Binding this site on a DNA ligase from an unclassified Caudoviricetes phage is a problem of mixed chemistry. Its helices and loops place greasy side chains among arginines, histidines and exposed backbone, so a binder must bury nonpolar surface without stranding polar groups. Here the binder is a nanobody, numbered sequentially along its chain, as is the target. All structures and binding effects are computed estimates that only experiments could confirm.

Target: MAQRTLFSRPSGPKVSKPIKRRPKVQLDREVLELINRRQRQILVHSNLYYRQNVNLITDAQYDRWSHQLYDLIQDHPKEFRKSAWYEAFRTFDGNTGMGLPYTDPWVEGTATHLLKISGGQPT

Starting nanobody: QVQLQESGGGLVQAGGSLRLSCAASGNISSILAMGWYRQAPGKEREFVAGISVGDTTYADSVKGRFTISRDNAKNTVYLQMNSLKPEDTAVYYCAAITDYDFGAYWGQGTQVTVSS

Predicted structure:
């Protein structure tokens, strides 16, 4: 027997609202894509900055993306919860990437490849 | 997201020169870096040269002979290849990396053949 009442509870009320189901099909896919993209950008550029001592974007651009990502997370909790790096960004405050997992193997491999083609020098 | 079109390949004698071009179109504002790779028959594709906003890099085998440059008004990257050797014979691919997905975008390739 499947445990399908992930969140539909029978006594939900009189309700005839099934709810639920804010169903996943109600996600704004463009917002989810943007959250995922900003997460990747912040992680990769944090690796470049903290681990490789290289900047391929300006501090101002990094800060704009950080603040935008923070706002997206606050304004779109459903999409954020489905984002690829949800756990990493759950406590993100929009100000610094220092506590983020920018040493994750995918992040580091991606940053290193970008450095190779962009002409930067790894540490 | 990004389309790349190479041109300028051909046959040239050893010691000669050739200039490759790569024009980018599509979502070009997302490009972080562009460059050239090459693949000789029976070998893996290898890095040749790359360029970003403020820097260039070269594979050791081409340093001093090849120069990468960019015309931002035309969204085109060039590879000037001087002092060509038979070992430079390969299909040359233009590549771009975007901050959109950090994936590589590739052109179709252009053949460079250096004869003795």
């Amino acid at each position: 027997m499947a445990q399908r009442t992930l969140f539909s509870r029978p006594s939900g009320p009189k309700v005839s609202k099934p709810i639920k189901r804010r169903p996943k099909v109600q996600l704004d896919r463009e917002v989810l894509e943007l959250i995922n993209r900003r997460q990747r950008q912040i992680l990769v550029h944090s690796n470049l900055y903290y681990r490789q001592n290289v900047n391929l974007i300006t501090d101002a651009q990094y800060d704009r993306w950080s603040h935008q990502l923070y706002d997206l997370i606050q304004d779109h909790p459903k999409e954020f919860r489905k984002s690829a790096w949800y756990e990493a960004f759950r406590t993100f405050d929009g100000n610094t990437g220092m506590g983020l997992p920018y040493t994750d193997p995918w992040v580091e491999g991606t940053a290193t490849h970008l450095l190779k083609i962009s002409g930067g020098q790894p540490t | 997201q990004v389309q790349l079109q190479e041109s300028g390949g051909g046959l040239v004698q050893a010691g000669g020169s050739l200039r490759l071009s790569c024009a980018a179109s599509g979502n070009i504002s997302s490009i972080l870096a562009m460059g050239w790779y090459r693949q000789a028959p029976g070998k893996e594709r290898e890095f040749v040269a790359g360029i970003s906003v403020g820097d260039t890099t070269y594979a050791d085998s081409v340093k001093g002979r090849f120069t990468i440059s960019r015309d931002n008004a035309k969204n085109t990257v060039y590879l000037q290849m001087n002092s060509l050797k038979p070992e430079d014979t390969a299909v040359y691919y233009c590549a771009a990396i975007t901050d959109y997905d950090f994936g590589a975008y590739w052109g179709q390739g252009t053949q460079v053949t250096v004869s003795s």

## Variant 1: A33Y, F102T

In the binder's CDR1, A33 rests on target I117 and S118. In CDR3, F102 lies against target R40, Q41, V44, T110 and L114. Are A33Y and F102T expected to enhance or reduce affinity?

Result: Expected to reduce it. No reliable pose emerges. Threonine probably covers too little of the ring's patch, though tyrosine may also crowd position 33.

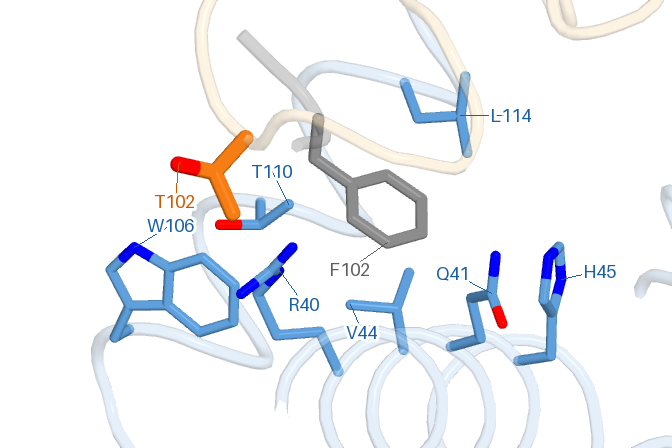
F102T (old side chain gray, new orange) is overlaid on the earlier pose near target V44, T110 and L114 (blue). In every panel, a dashed line is a polar contact in that particular model; the discussion ignores those that don't recur across predictions.

## Variant 2: G50A, I51A

In CDR2, G50 grazes target I117, and I51 makes a backbone-to-backbone hydrogen bond with it. Are G50A and I51A predicted to weaken or strengthen binding?

Result: Weaken. The binder's placement is uncertain. Alanine can still make that backbone bond, so crowding at 50 or lost support from the isoleucine side chain is a likelier cause.

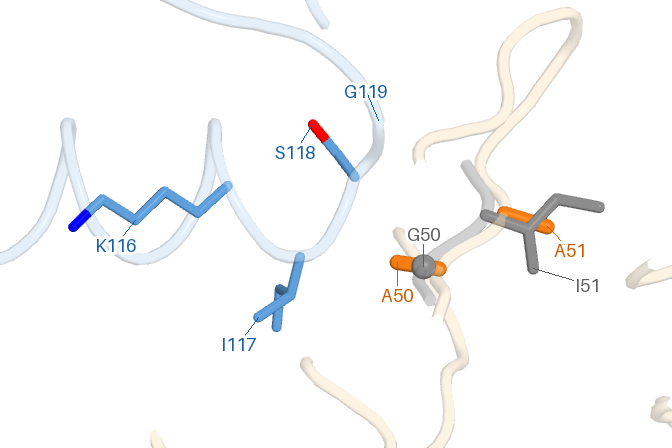
G50A and I51A are shown with target K116 through G119.

## Variant 3: G50I, D101W

Binder G50 skims target I117, while D101 in CDR3 just reaches target R40. Will G50I and D101W let the modelled binder engage more strongly?

Result: No, less strongly. The model settles on no convincing arrangement. Both mutations add considerable bulk, and either might not fit.

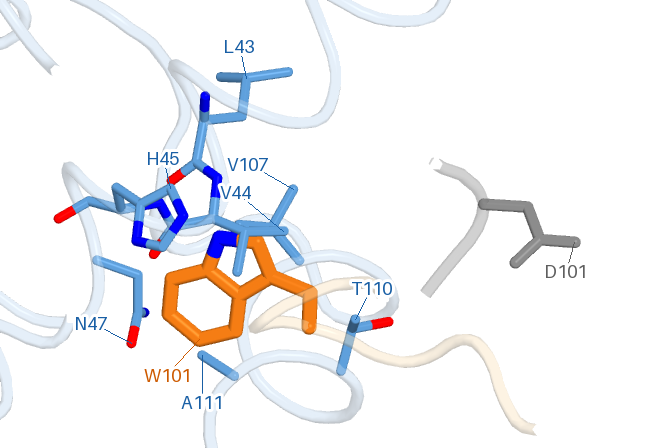
D101W is overlaid on the earlier pose, with target V44, H45 and T110.

## Variant 4: V53S, G54V

Neither V53 nor G54, in the binder's CDR2, has a steady target contact. Is the V53S, G54V variant a stronger binder in the prediction?

Result: Yes, stronger, and it becomes the best design so far. V54 packs against target L56 and S53 brushes it, although binder Y100 loses a hydrogen bond to target E33. The new nonpolar contact plausibly helps, but the two mutations cannot be judged separately.

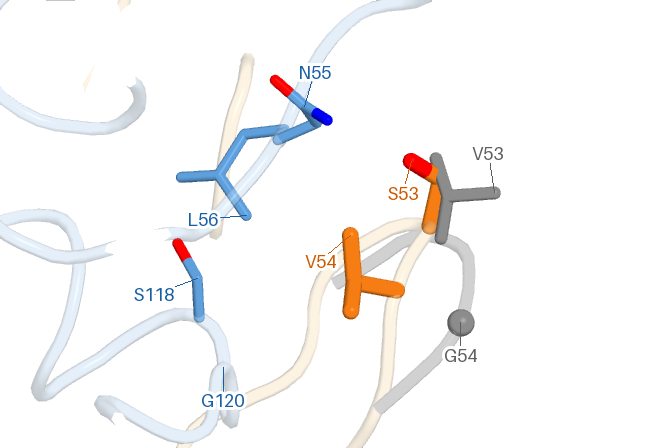
G54V and V53S are shown with target N55 and L56.

## Variant 5: G50T, T56S

Binder G50 lightly touches target I117, and binder T56 does the same to target S118 and G119. Do G50T and T56S reduce predicted affinity?

Result: Yes, it seems to fall sharply, with no dependable pose. Alanine, isoleucine and threonine at 50 have all accompanied losses. There may be room only for glycine, though each came with another mutation.

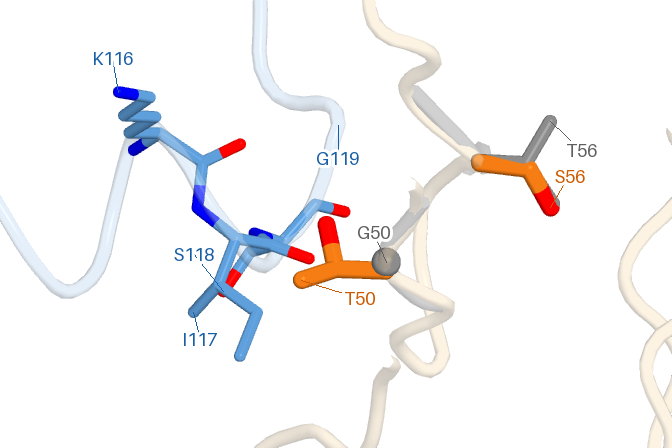
G50T and T56S are overlaid on the earlier pose beside target K116 through G119.

## Variant 6: T56I, Y100V, F102L

Binder T56 grazes target S118 and G119. Y100 packs on target R37 and hydrogen-bonds through its backbone to R40, while F102 covers the patch around target V44. Do T56I, Y100V and F102L make a better predicted binder?

Result: No, a much worse one, which cannot be placed with confidence. Two aromatic rings go at once, and smaller branched side chains may not replace their broad faces.

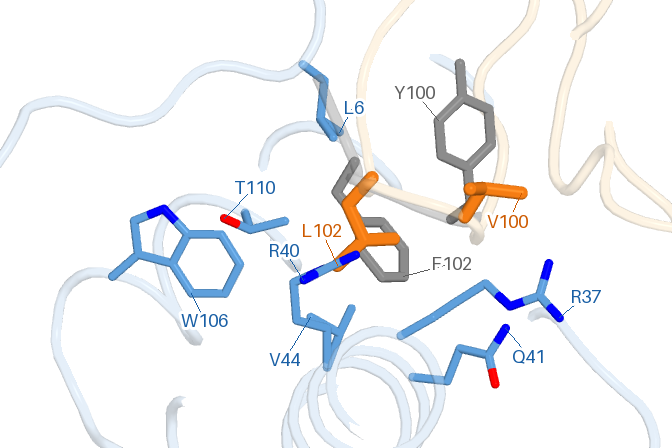
F102L and Y100V are shown with target R37, R40, V44 and T110.

## Variant 7: A33V, T57N, A104S

Binder A33 sits on target I117 and S118, binder T57 lies against target G119, and A104 in CDR3 has no steady partner. Are A33V, T57N and A104S expected to enhance or reduce affinity?

Result: Expected to enhance it, and all three are kept. V33 adds contact with target L56. N57 hydrogen-bonds to the backbone of target S118, and S104 to target H113. The binder's framework W106 also gains contact with target I117. Modest added bulk and well-placed polar groups may each contribute.

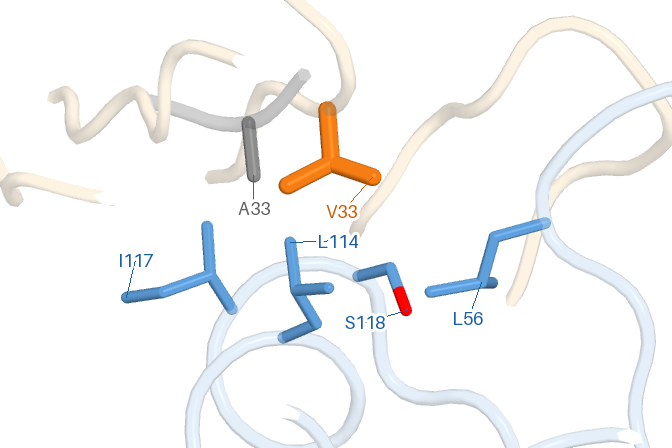
A33V is shown with target L56, L114, I117 and S118.

## Variant 8: I97V, Y100D

In CDR3, I97 packs against target H113, L114 and I117. Y100 now touches target E33 and R37, and its backbone bonds to R40. Are I97V and Y100D predicted to weaken or strengthen binding?

Result: Strengthen, so both carry forward. V97 still touches target L114 and I117, while D100 keeps only the backbone bond. These reduced contacts do not explain the gain, though a negative charge may suit the nearby arginines.

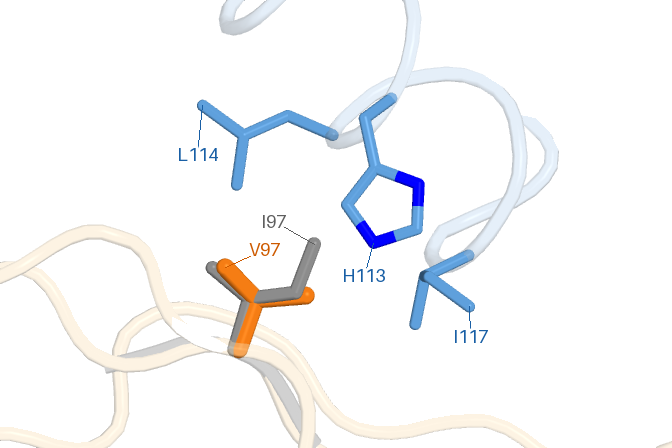
I97V is shown with target H113, L114 and I117.

## Variant 9: M34V, T98D, D99F

In CDR1, M34 grazes target I117. In CDR3, T98 has no steady contact, and D99's backbone hydrogen-bonds to target Q41. Will M34V, T98D and D99F let the modelled binder engage more strongly?

Result: No, less strongly. V34 and D98 change no contacts, while F99 keeps the backbone bond and adds packing on target W65. The contacts leave this loss unexplained.

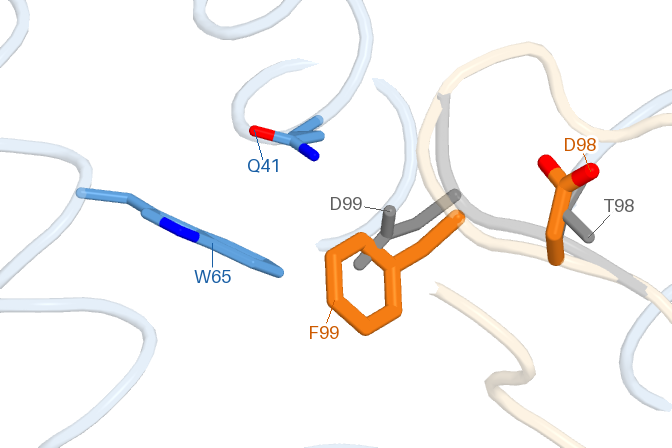
D99F and T98D are shown with target Q41 and W65.

## Variant 10: S53I, F102S

Binder S53 now hydrogen-bonds to the backbone of target L56, and F102 still lies across target V44, T110 and L114. Is the S53I, F102S variant predicted to be a stronger binder?

Result: No, far weaker, with no trustworthy pose. Isoleucine has no hydroxyl to bond with, and serine probably leaves the ring's patch uncovered.

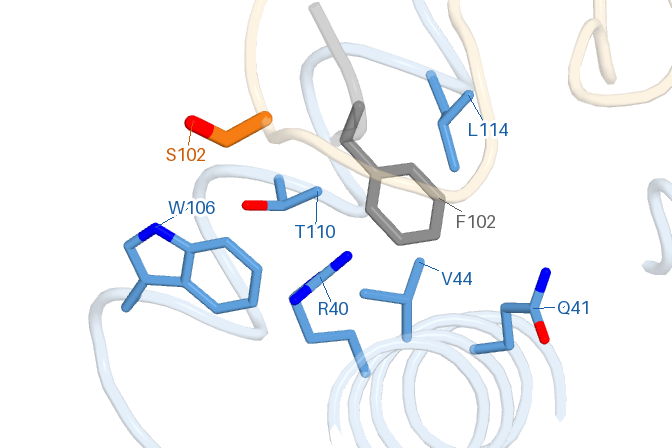
F102S is shown with target R40, V44, T110 and L114.

## Variant 11: M34K, S53N, F102D

Binder M34 brushes target I117, S53 bonds to target L56's backbone, and F102 covers target V44 and its neighbors. Do M34K, S53N and F102D reduce computed affinity?

Result: Yes, it seems to drop steeply, and the binding geometry is unresolved. Two charges replace nonpolar side chains, which is probably costly if they are buried.

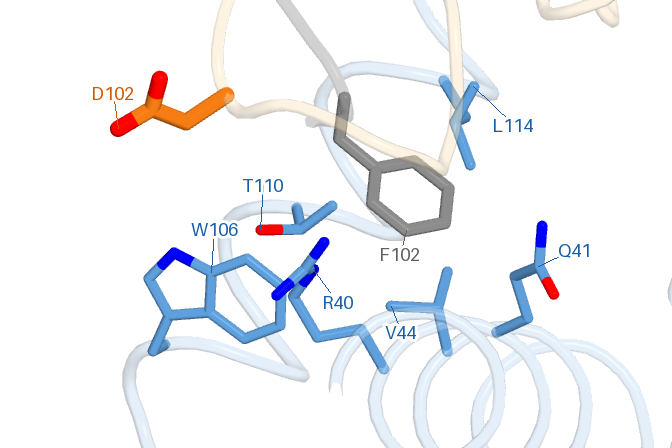
F102D is overlaid on the earlier pose, with target R40, V44, T110 and L114.

## Variant 12: L32A, S52N, D99I

In CDR1, L32 packs on target H45 and L114. In CDR2, S52 rests on target L56, while D99 has its backbone bond to target Q41. Do L32A, S52N and D99I improve the binder in the model?

Result: No, they make it much worse, and no clear pose is found. Shortening L32 could leave a gap, but any of the three may be responsible.

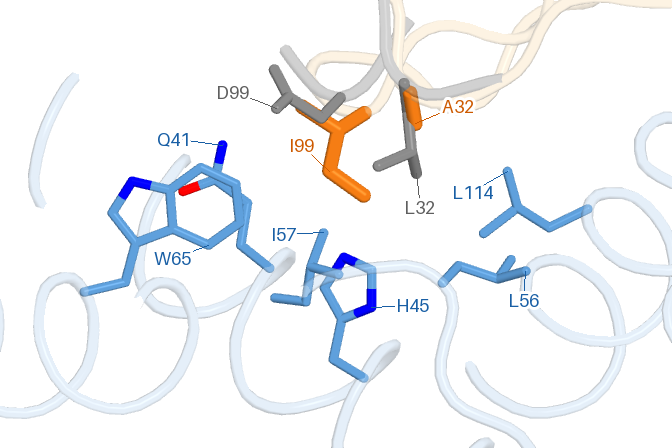
D99I and L32A are overlaid on the earlier pose, with target Q41, H45, W65 and L114.

## Variant 13: V33L, D100P, F102L

Binder V33 packs on target I117 and S118, D100's backbone bonds to target R40, and F102 spans the target's V44 patch. Are V33L, D100P and F102L expected to enhance or reduce affinity?

Result: Expected to reduce it greatly. The model cannot seat the binder reliably. Proline restricts the backbone and may distort CDR3, and leucine at 102 again accompanies a large loss.

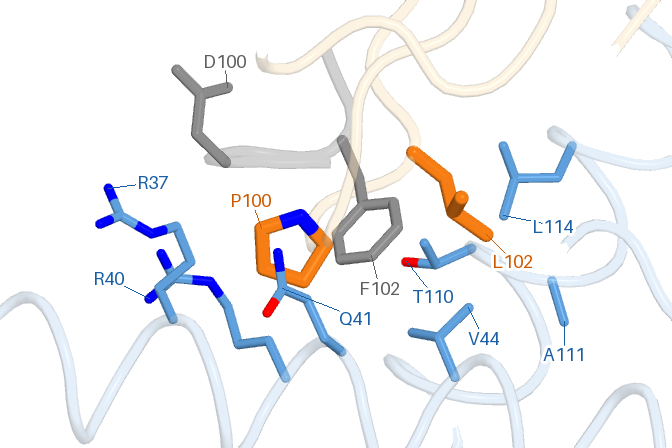
F102L and D100P are overlaid on the earlier pose, with target R37, R40, V44 and L114.

## Variant 14: L32F, S52G

Binder L32 contacts target H45 and L114, and S52 contacts target L56. Are L32F and S52G predicted to weaken or strengthen binding?

Result: Weaken. F32 keeps both partners and also reaches target L56 and I57, while G52 has no steady contact. The ring may fit awkwardly, or glycine may loosen CDR2.

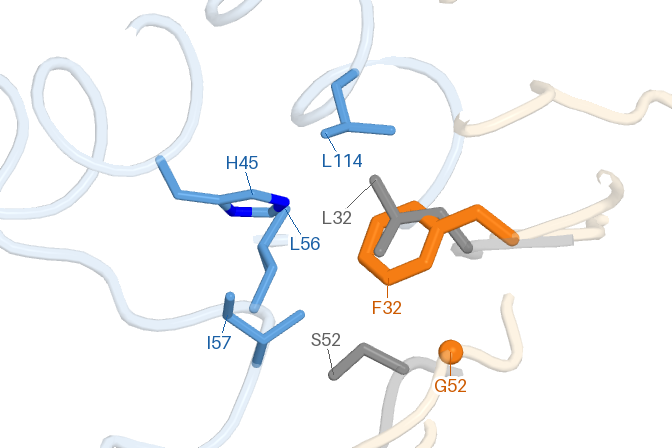
L32F and S52G are shown with target H45, L56, I57 and L114.

## Variant 15: S53M, D99F, S104I

Binder S53, D99 and S104 hydrogen-bond to target L56, Q41 and H113, respectively. Will S53M, D99F and S104I let the modelled binder engage more strongly?

Result: No, much less strongly, and its position is in doubt. Removing both serine hydroxyls probably costs two hydrogen bonds.

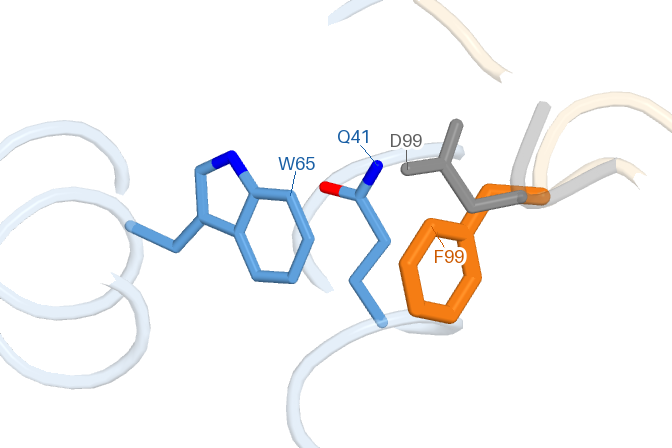
D99F is shown with target Q41 and W65.

## Variant 16: M34V, T98D, D101N

Binder M34 just touches target I117, while T98 and D101 have no steady partners. Is the M34V, T98D, D101N variant predicted to be a stronger binder?

Result: Yes, stronger, and it becomes the best design so far. N101 hydrogen-bonds to target R40, while V34 and D98 gain no contacts. Elsewhere, binder D100 forms a salt bridge with target R37, and V33 reaches target L114. Variant 9 shares M34V and T98D, so the opposite outcomes trace to gaining N101, retaining D99, or both.

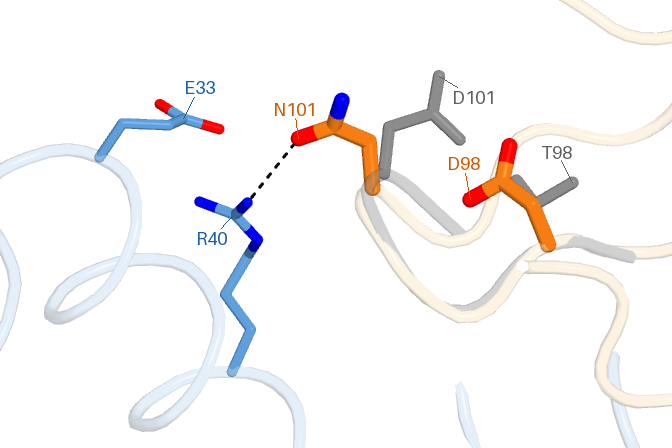
D101N and T98D are shown with target E33 and R40.

## Variant 17: V33A, S53T

Binder V33 packs on target L114, I117 and S118, and S53 bonds to target L56's backbone. Do V33A and S53T reduce predicted affinity?

Result: Yes, it seems to fall sharply. The pose shifts, A33 touches only target S118, and binder S104 loses its bond to target H113. T53 keeps the backbone bond, and new contacts form with target L6, F7 and L56. These apparently cannot offset the lost grip on the target's helix.

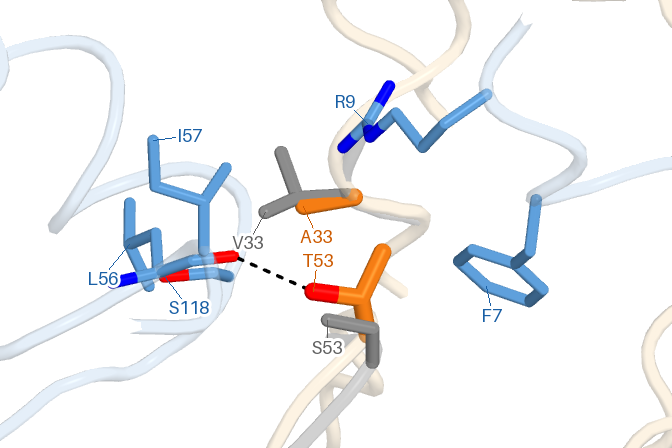
V33A and S53T are shown with the old binder overlaid on the new pose, near target F7, L56 and S118.

## Variant 18: S52M, D99R

Binder S52 lies against target L56, and D99's backbone bonds to target Q41. Do S52M and D99R make a better predicted binder?

Result: No, a far worse one. M52 adds contact with target S118, and R99 with target W65. However, binder V54 leaves target L56, and D100 and N101 lose their salt bridge and hydrogen bond to the target's arginines. The longer side chains may displace their neighbors.

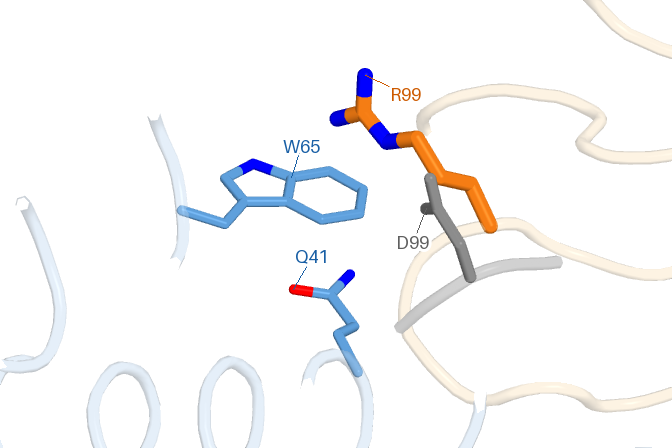
D99R is shown with target Q41 and W65.

## What the target wants

Variant 16 is the best design overall, with a confidently modelled interface and far better predicted binding than the start. It carries A33V, M34V, V53S, G54V, T57N, I97V, T98D, Y100D, D101N and A104S.

Final nanobody: QVQLQESGGGLVQAGGSLRLSCAASGNISSILVVGWYRQAPGKEREFVAGISSVDTNYADSVKGRFTISRDNAKNTVYLQMNSLKPEDTAVYYCAAVDDDNFGSYWGQGTQVTVSS

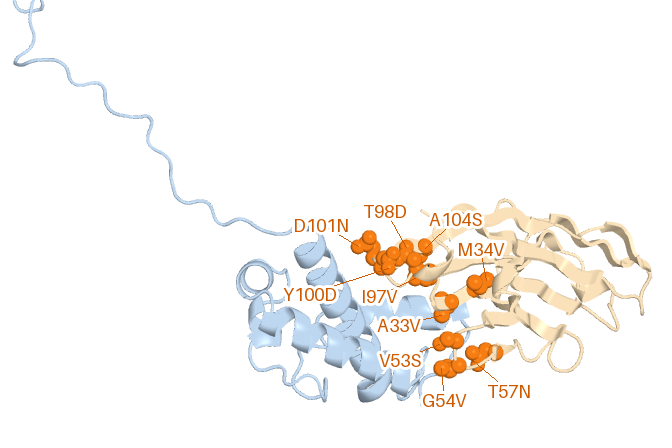
The final complex shows the target in pale blue, the binder in pale orange and side chains that differ from the start as orange spheres.

The predictions favor a close nonpolar fit around target L114 and I117, supplied by binder L32, V33 and V97 with help from framework Y37 and W106. They favor phenylalanine at binder 102, over target V44, T110 and L114, and valine at 54, against target L56, I57 and T58.

Around that core, they favor compact polar side chains. Binder S53 and N57 bond to the backbone of target L56 and S118, S104 meets target H113, and D100 and N101 pair with target R37 and R40.

The predictions argue against replacing binder G50, S52, S53, D99 or F102, since every variant that did so fared worse, though always with other mutations present. They also discourage adding bulk merely to gain contacts, as reaching target W65 from binder position 99 never came with an improvement.